Let's begin with a tryptophan. It sits on a strand of our target, a SpoOB alpha-helical domain-containing protein from Paenibacillus rigui, between a glutamine and a histidine. Against this strand we have a 68-residue minibinder. Every structure and binding outcome here comes from computation rather than measurement.

Here is the target: MFNHYRHDWMNEIQLLFGYVKLKKYDKLDGLMEKIKIKVQRESLISKLGVPELVVYLFSFQSMVKDLLLEVELEQEIRLNEIMQDTNSISRLLMGMLEVLKCNAHDSEDEHHVKLQLTADSEFFNADFRYQGAINPSLFRERLRPLLEHYGPQLQWHIQMEDYQAVIGIAVPLNT

And here is the starting binder: MPLLDMTAEQRLRYYERAKAEAEAIGDDDWGNSPDVEYNFVDDDGRGRVVTAAEFLRLVEERIRRLRQ

In silico complex, binder last:
Amino acid sequence: MFNHYRHDWMNEIQLLFGYVKLKKYDKLDGLMEKIKIKVQRESLISKLGVPELVVYLFSFQSMVKDLLLEVELEQEIRLNEIMQDTNSISRLLMGMLEVLKCNAHDSEDEHHVKLQLTADSEFFNADFRYQGAINPSLFRERLRPLLEHYGPQLQWHIQMEDYQAVIGIAVPLNT
Amino acid sequence: MPLLDMTAEQRLRYYERAKAEAEAIGDDDWGNSPDVEYNFVDDDGRGRVVTAAEFLRLVEERIRRLRQ
């Protein structure tokens, strides 16, 4: 009956009505803040200006159950306006998430990844913080080639441990 | 934009940022950064994988030369 977006928002709306009906107005401030943050985040993602990536990120969040994706932006980033080659960076980010999804699927535990996107006048940054059991051969055999394929035009680093990984990407912007 | 196409000022800011990020990772609650792998782009445009200690040494050398 419920689709993914309707189900998520219906839960928040039902909680809102519950607090109002029970006159628990002190709890409304916390819930409203969570709703504002969620709306702001989805608005920022939708403004990336790369439709394929935007659809991929929203679809991933709603449909992938083995890996919980949280995408964070603190500011508006219009990739289509700051980069000439948005196809390459989009394919890299989506490819990295596919590798992480494969890693999570092989485990019975729930895994989590936070993808933080930032930009200034000189760089675009994408930082992955993964929590969950790591298959190091999957990371080395699939993740490393993705980073090397996109070449020396970006700075990257990888830190892997048994139950967490950090991957950072920095892309110098065209001017 | 390839590193070789940057101005000296752009390269200096690139290396200063790379140094700051590497130092922040080393101070992370994940412990020291014993096994962090970085790519480093040589002057001929070739990338190679280096350790955190080697990355910092190479970046600091580049910063020093660019400030001359």

That tryptophan is the target's W156. The binder's first strand runs alongside it, with backbone hydrogen bonds from N39 to W156 and from E37 to the target's I158. The binder's first helix reaches the target's E122, F123, Q155 and H157. Each trial modifies the running best and is compared with it.

## Trial 1: The second strand

V49T is predicted to be tolerated. The binder's V49 rests against the target's W156, whereas threonine, similar in shape but more polar, only grazes the ring. Close hydrophobic contact here seems dispensable. With nothing gained in rank, we keep the starting design.

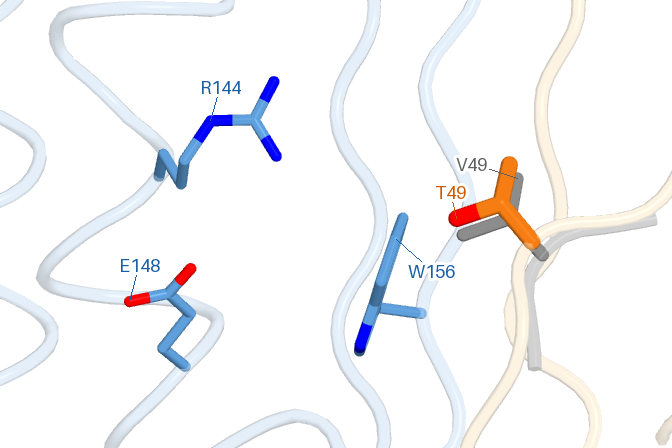
V49T beside the target's R144, E148 and W156, with the old side chain gray, the new one orange and target residues blue. Throughout, dashed lines are the polar contacts of just the one model drawn; the text follows the consensus of the predictions, so the two can differ.

## Trial 2: A ring at position 49

V49F ranks worse. Where valine met the target's W156, we now have no contacts to read, because the complex cannot be modelled reliably. Since threonine is accepted, phenylalanine's bulk is a plausible cause. Valine stays.

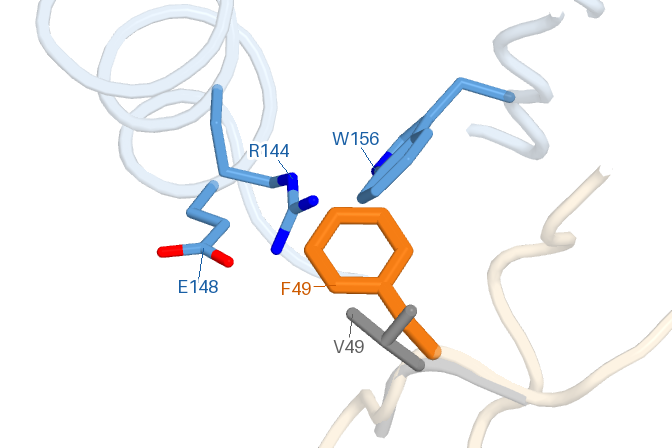
V49F laid onto the earlier design's pose, near the target's R144, E148 and W156.

## Trial 3: The first helix

With R13L, the ranking is about the same. The binder's arginine forms a salt bridge with the target's E122, which leucine hardly reaches. Meanwhile, the binder's Y14 and D35 pick up hydrogen bonds. Either these compensate or the salt bridge contributes little. We keep arginine.

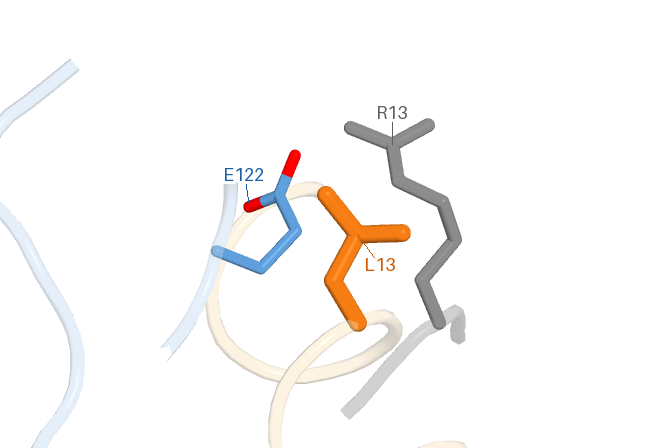
R13L next to the target's E122.

## Trial 4: Reversing a charge

E37R is predicted to be tolerated. The binder loses its salt bridge to the target's R144 and puts a positive charge near the target's R140, yet the backbone hydrogen bond to I158 survives. That suggests the backbone matters more here than the charge. The running best is unchanged.

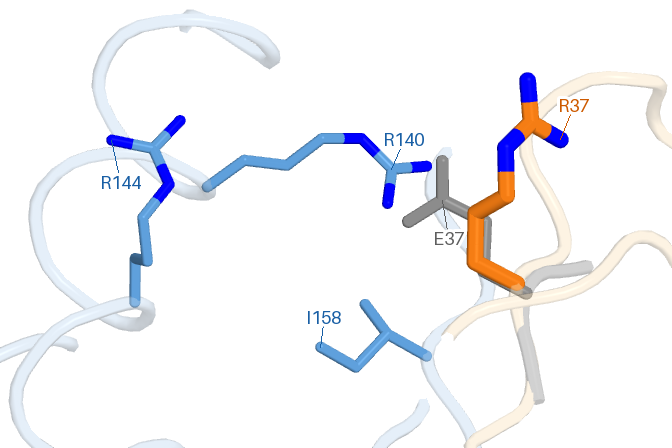
E37R with the target's R140, R144 and I158.

## Trial 5: Exchanging aromatics

Y38W is predicted to improve binding. On the binder's first strand, tyrosine lies against the target's H157, while tryptophan spans both H157 and Q155. The binder's E21 also gains a hydrogen bond to Q155. The broader ring probably covers this face of the target strand more fully, and we carry it forward.

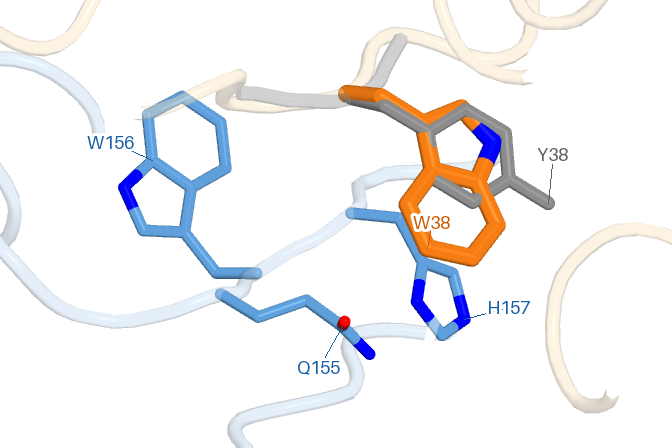
Y38W alongside the target's Q155, W156 and H157.

## Trial 6: Along the first strand

N39P ranks far worse. The binder's asparagine hydrogen-bonds to the backbone of the target's L154, touches W156 and pairs with it backbone to backbone. The proline variant yields no trustworthy pose. Proline lacks an amide hydrogen and restricts the chain, so it likely disrupts the strand pairing. We keep N39.

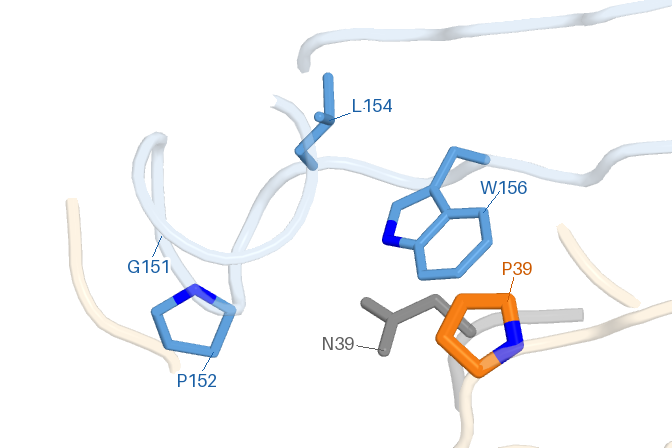
N39P near the target's G151, P152, L154 and W156.

## Trial 7: The second helix

F55Y is predicted to be advantageous. Curiously, the binder's phenylalanine contacts the target's Q155, and tyrosine scarcely does. Elsewhere, the binder's Y14 gains hydrogen bonds with the target's Q153 backbone and Q155, while the binder's E21 trades its Q155 bond for contact with H157. The benefit may therefore be indirect, through the seating of the first helix. Y55 joins the running best.

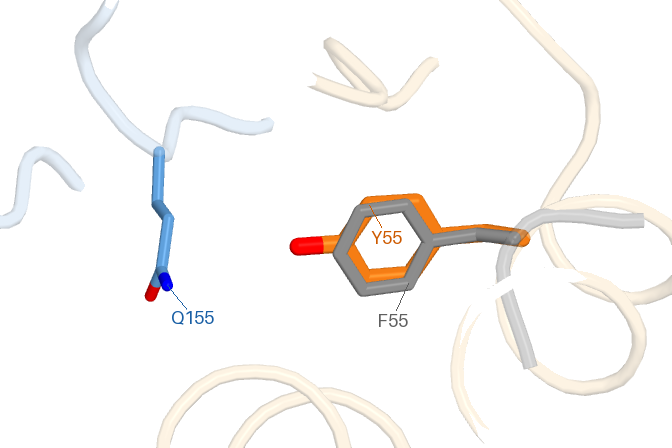
F55Y beside the target's Q155.

## Trial 8: A loop and a strand

Together, D28E+V41I rank worse. In a binder loop, D28 has no lasting target contact, while the longer glutamate forms a salt bridge with the target's R129. On the first strand, moving from valine to isoleucine shifts contact from the target's Q153 to P152. This trial alone cannot apportion the loss, and neither replacement is kept.

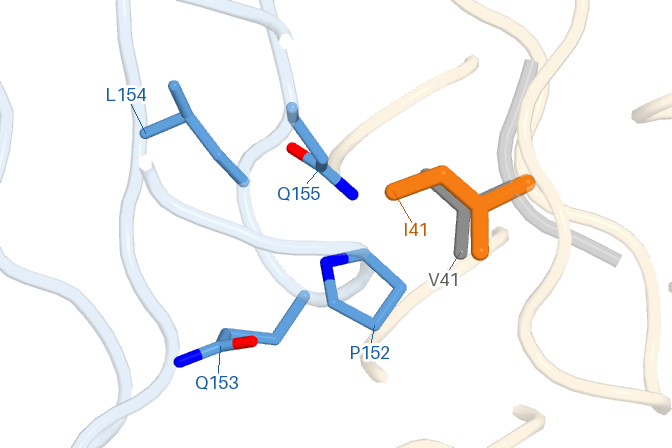
V41I, one of the pair, with the target's P152, Q153, L154 and Q155.

## Trial 9: A loop tryptophan

W30H leaves the ranking essentially unchanged. The binder's tryptophan spreads across the target's Q159, E161, Q164, A165 and V166, whereas histidine makes no persistent contact. That extensive patch apparently adds little to predicted binding. W30 stays in the running best.

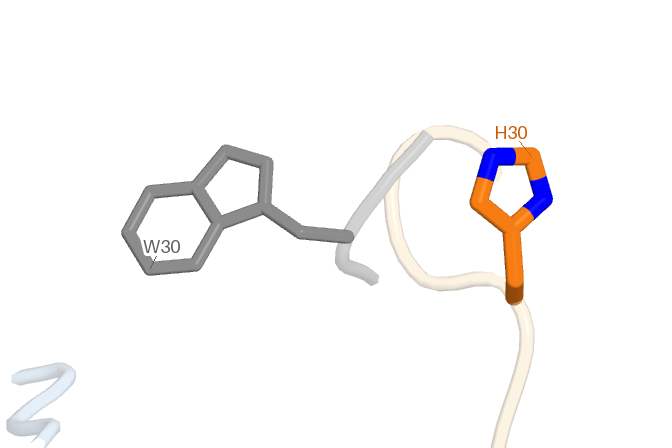
W30H, with the old binder laid onto the new pose and no target residue close enough to draw.

## Trial 10: Position 41 alone

By itself, V41I is predicted to impair binding. Again the binder's contact moves from the target's Q153 to P152. This replacement could thus account for the loss in trial 8, perhaps because the extra carbon fits poorly against the target loop. We retain valine.

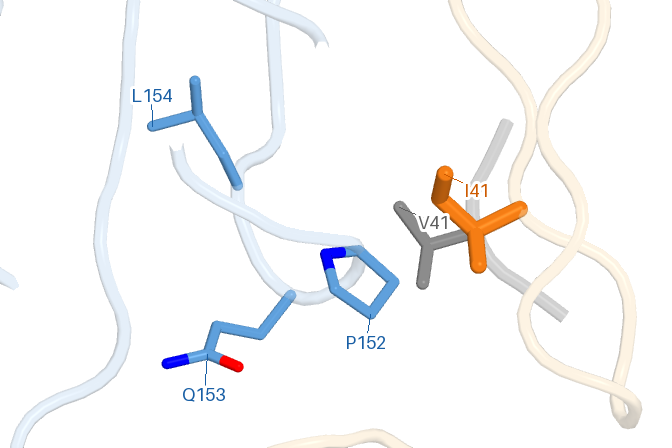
V41I near the target's P152, Q153 and L154.

## Trial 11: Just beyond the first helix

I25H ranks far better. In this binder loop, isoleucine leans on the target's H157, while histidine hydrogen-bonds to Q159. The binder's M1 and Y14 gain contact with the target's Q153, and its R17 bonds to Q155, although N39 loses its L154 bond and V41 leaves Q153. A polar ring plausibly suits this polar surface better than a hydrocarbon does. This becomes the running best.

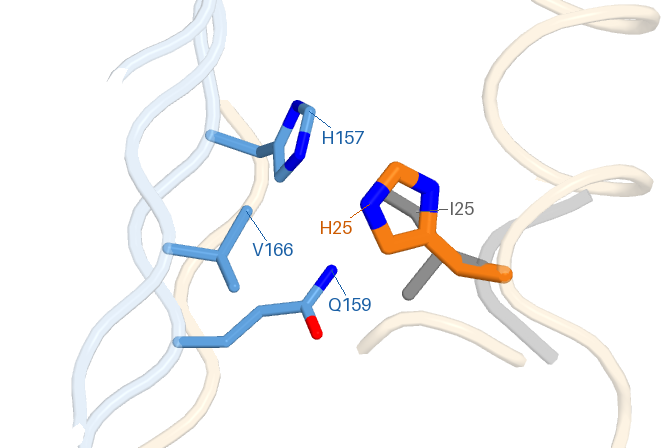
I25H with the target's H157, Q159 and V166.

## Trial 12: Facing the target strands

E21W is predicted to be severely damaging. The binder's glutamate touches the target's H157, and tryptophan extends across Q155 to H157 and G168 to A170. But the binder's M6 loses the target's P172, and Y14 loses its hydrogen bonds with Q153 and Q155. The large ring may win its contacts by displacing the helix. We keep glutamate.

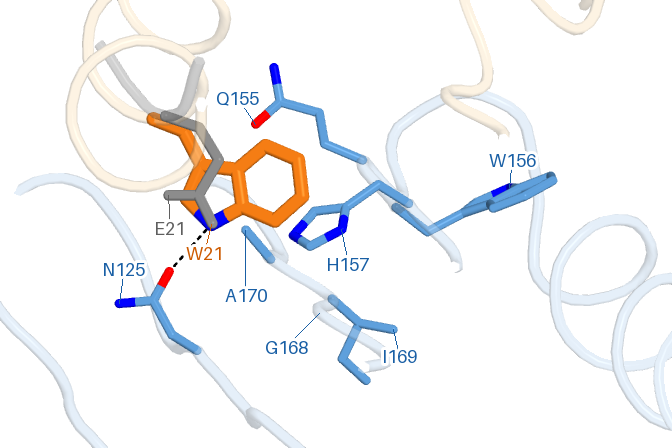
E21W near the target's Q155, W156, H157 and G168 to A170, with the old binder laid onto the new pose.

## Trial 13: Removing a side chain

R13G ranks worse. The binder's salt bridge to the target's E122 disappears, and glycine only brushes F123. The binder's Y14 also switches its hydrogen bond from the target's Q153 backbone to that of P152. Leucine gave up the same salt bridge without penalty in an earlier design, so glycine's tendency to destabilize helices is the likelier explanation. Arginine remains.

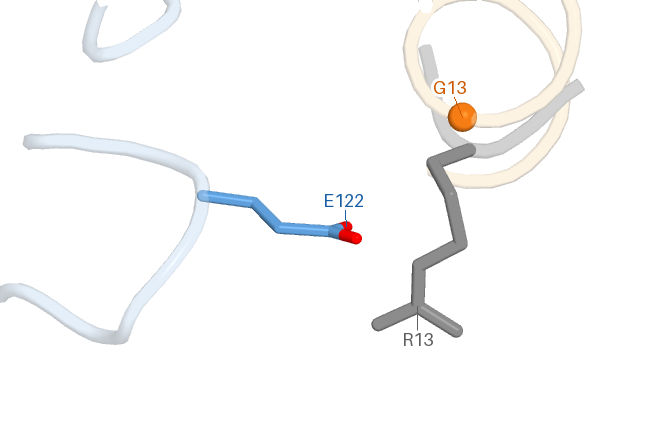
R13G next to the target's E122.

## Trial 14: Two loop positions

D28E+W30G is predicted to improve binding. The binder's position 28 goes from no stable contact to a glutamate near the target's similarly charged E161, and glycine at 30 gives up tryptophan's contact with Q159. These contacts do not explain the gain. The loop may simply settle more easily, but we cannot credit either replacement alone. Both are carried forward.

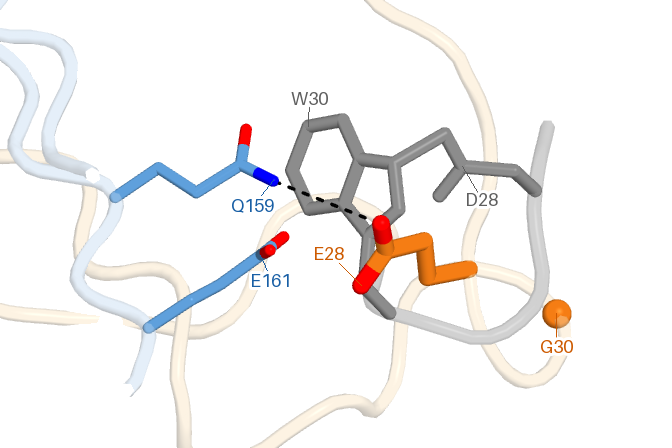
D28E+W30G near the target's Q159 and E161, with the old binder laid onto the new pose.

## Trial 15: Position 21 in a new setting

On this running best, E21W ranks far worse. The binder's glutamate lies against the target's H157 and near the negative D127. Tryptophan removes that like-charge pairing and reaches Q155 to H157, G168 and I169, but the pose shifts. Despite new salt bridges elsewhere, the binder's M6 loses the target's P172 and Y14 loses Q153. Bulk again seems to unseat the helix, so E21 stays.

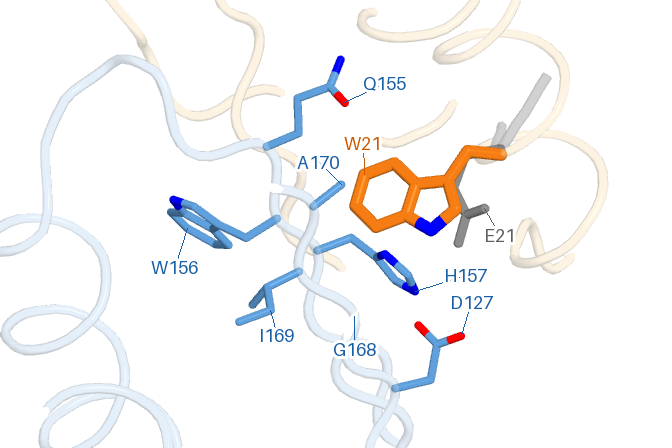
E21W with the target's D127, Q155 to H157 and G168 to A170.

## What this target asks of a binder

The best design overall carries I25H+D28E+W30G+Y38W+F55Y. It ranks far better than the start, and its interface is predicted with confidence.

Here is its sequence: MPLLDMTAEQRLRYYERAKAEAEAHGDEDGGNSPDVEWNFVDDDGRGRVVTAAEYLRLVEERIRRLRQ

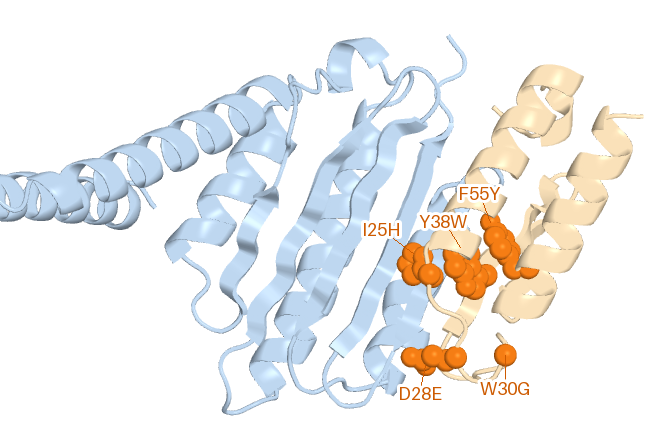
The final complex, with the target pale blue, the binder pale orange and side chains that differ from the start as orange spheres.

So what do the predictions favor? First, they favor a binder that pairs with the target strand, with backbone bonds from the binder's D35, E37 and N39 to the target's M160, I158 and W156. A broad aromatic at binder position 38 covers the target's H157. Histidine at 25 supplies a polar partner, bonding to Q159 when introduced and to H157 in the final model.

Second, they favor a well-seated first helix. The binder's Y14 meets the target's Q153, Q155 and P172, and its R17 meets F123, N125, Q155 and A170, though neither position was varied. Tyrosine at 55 may help indirectly, and the loop does well with E28 and G30 together.

The salt bridges from binder positions 13 and 37 each look negotiable, while position 49 is best kept small and 41 left as valine. The predictions argue against proline at 39 in the pairing strand, glycine at 13 in the helix, and tryptophan at 21, where added contact appears to come at the expense of the surrounding interface.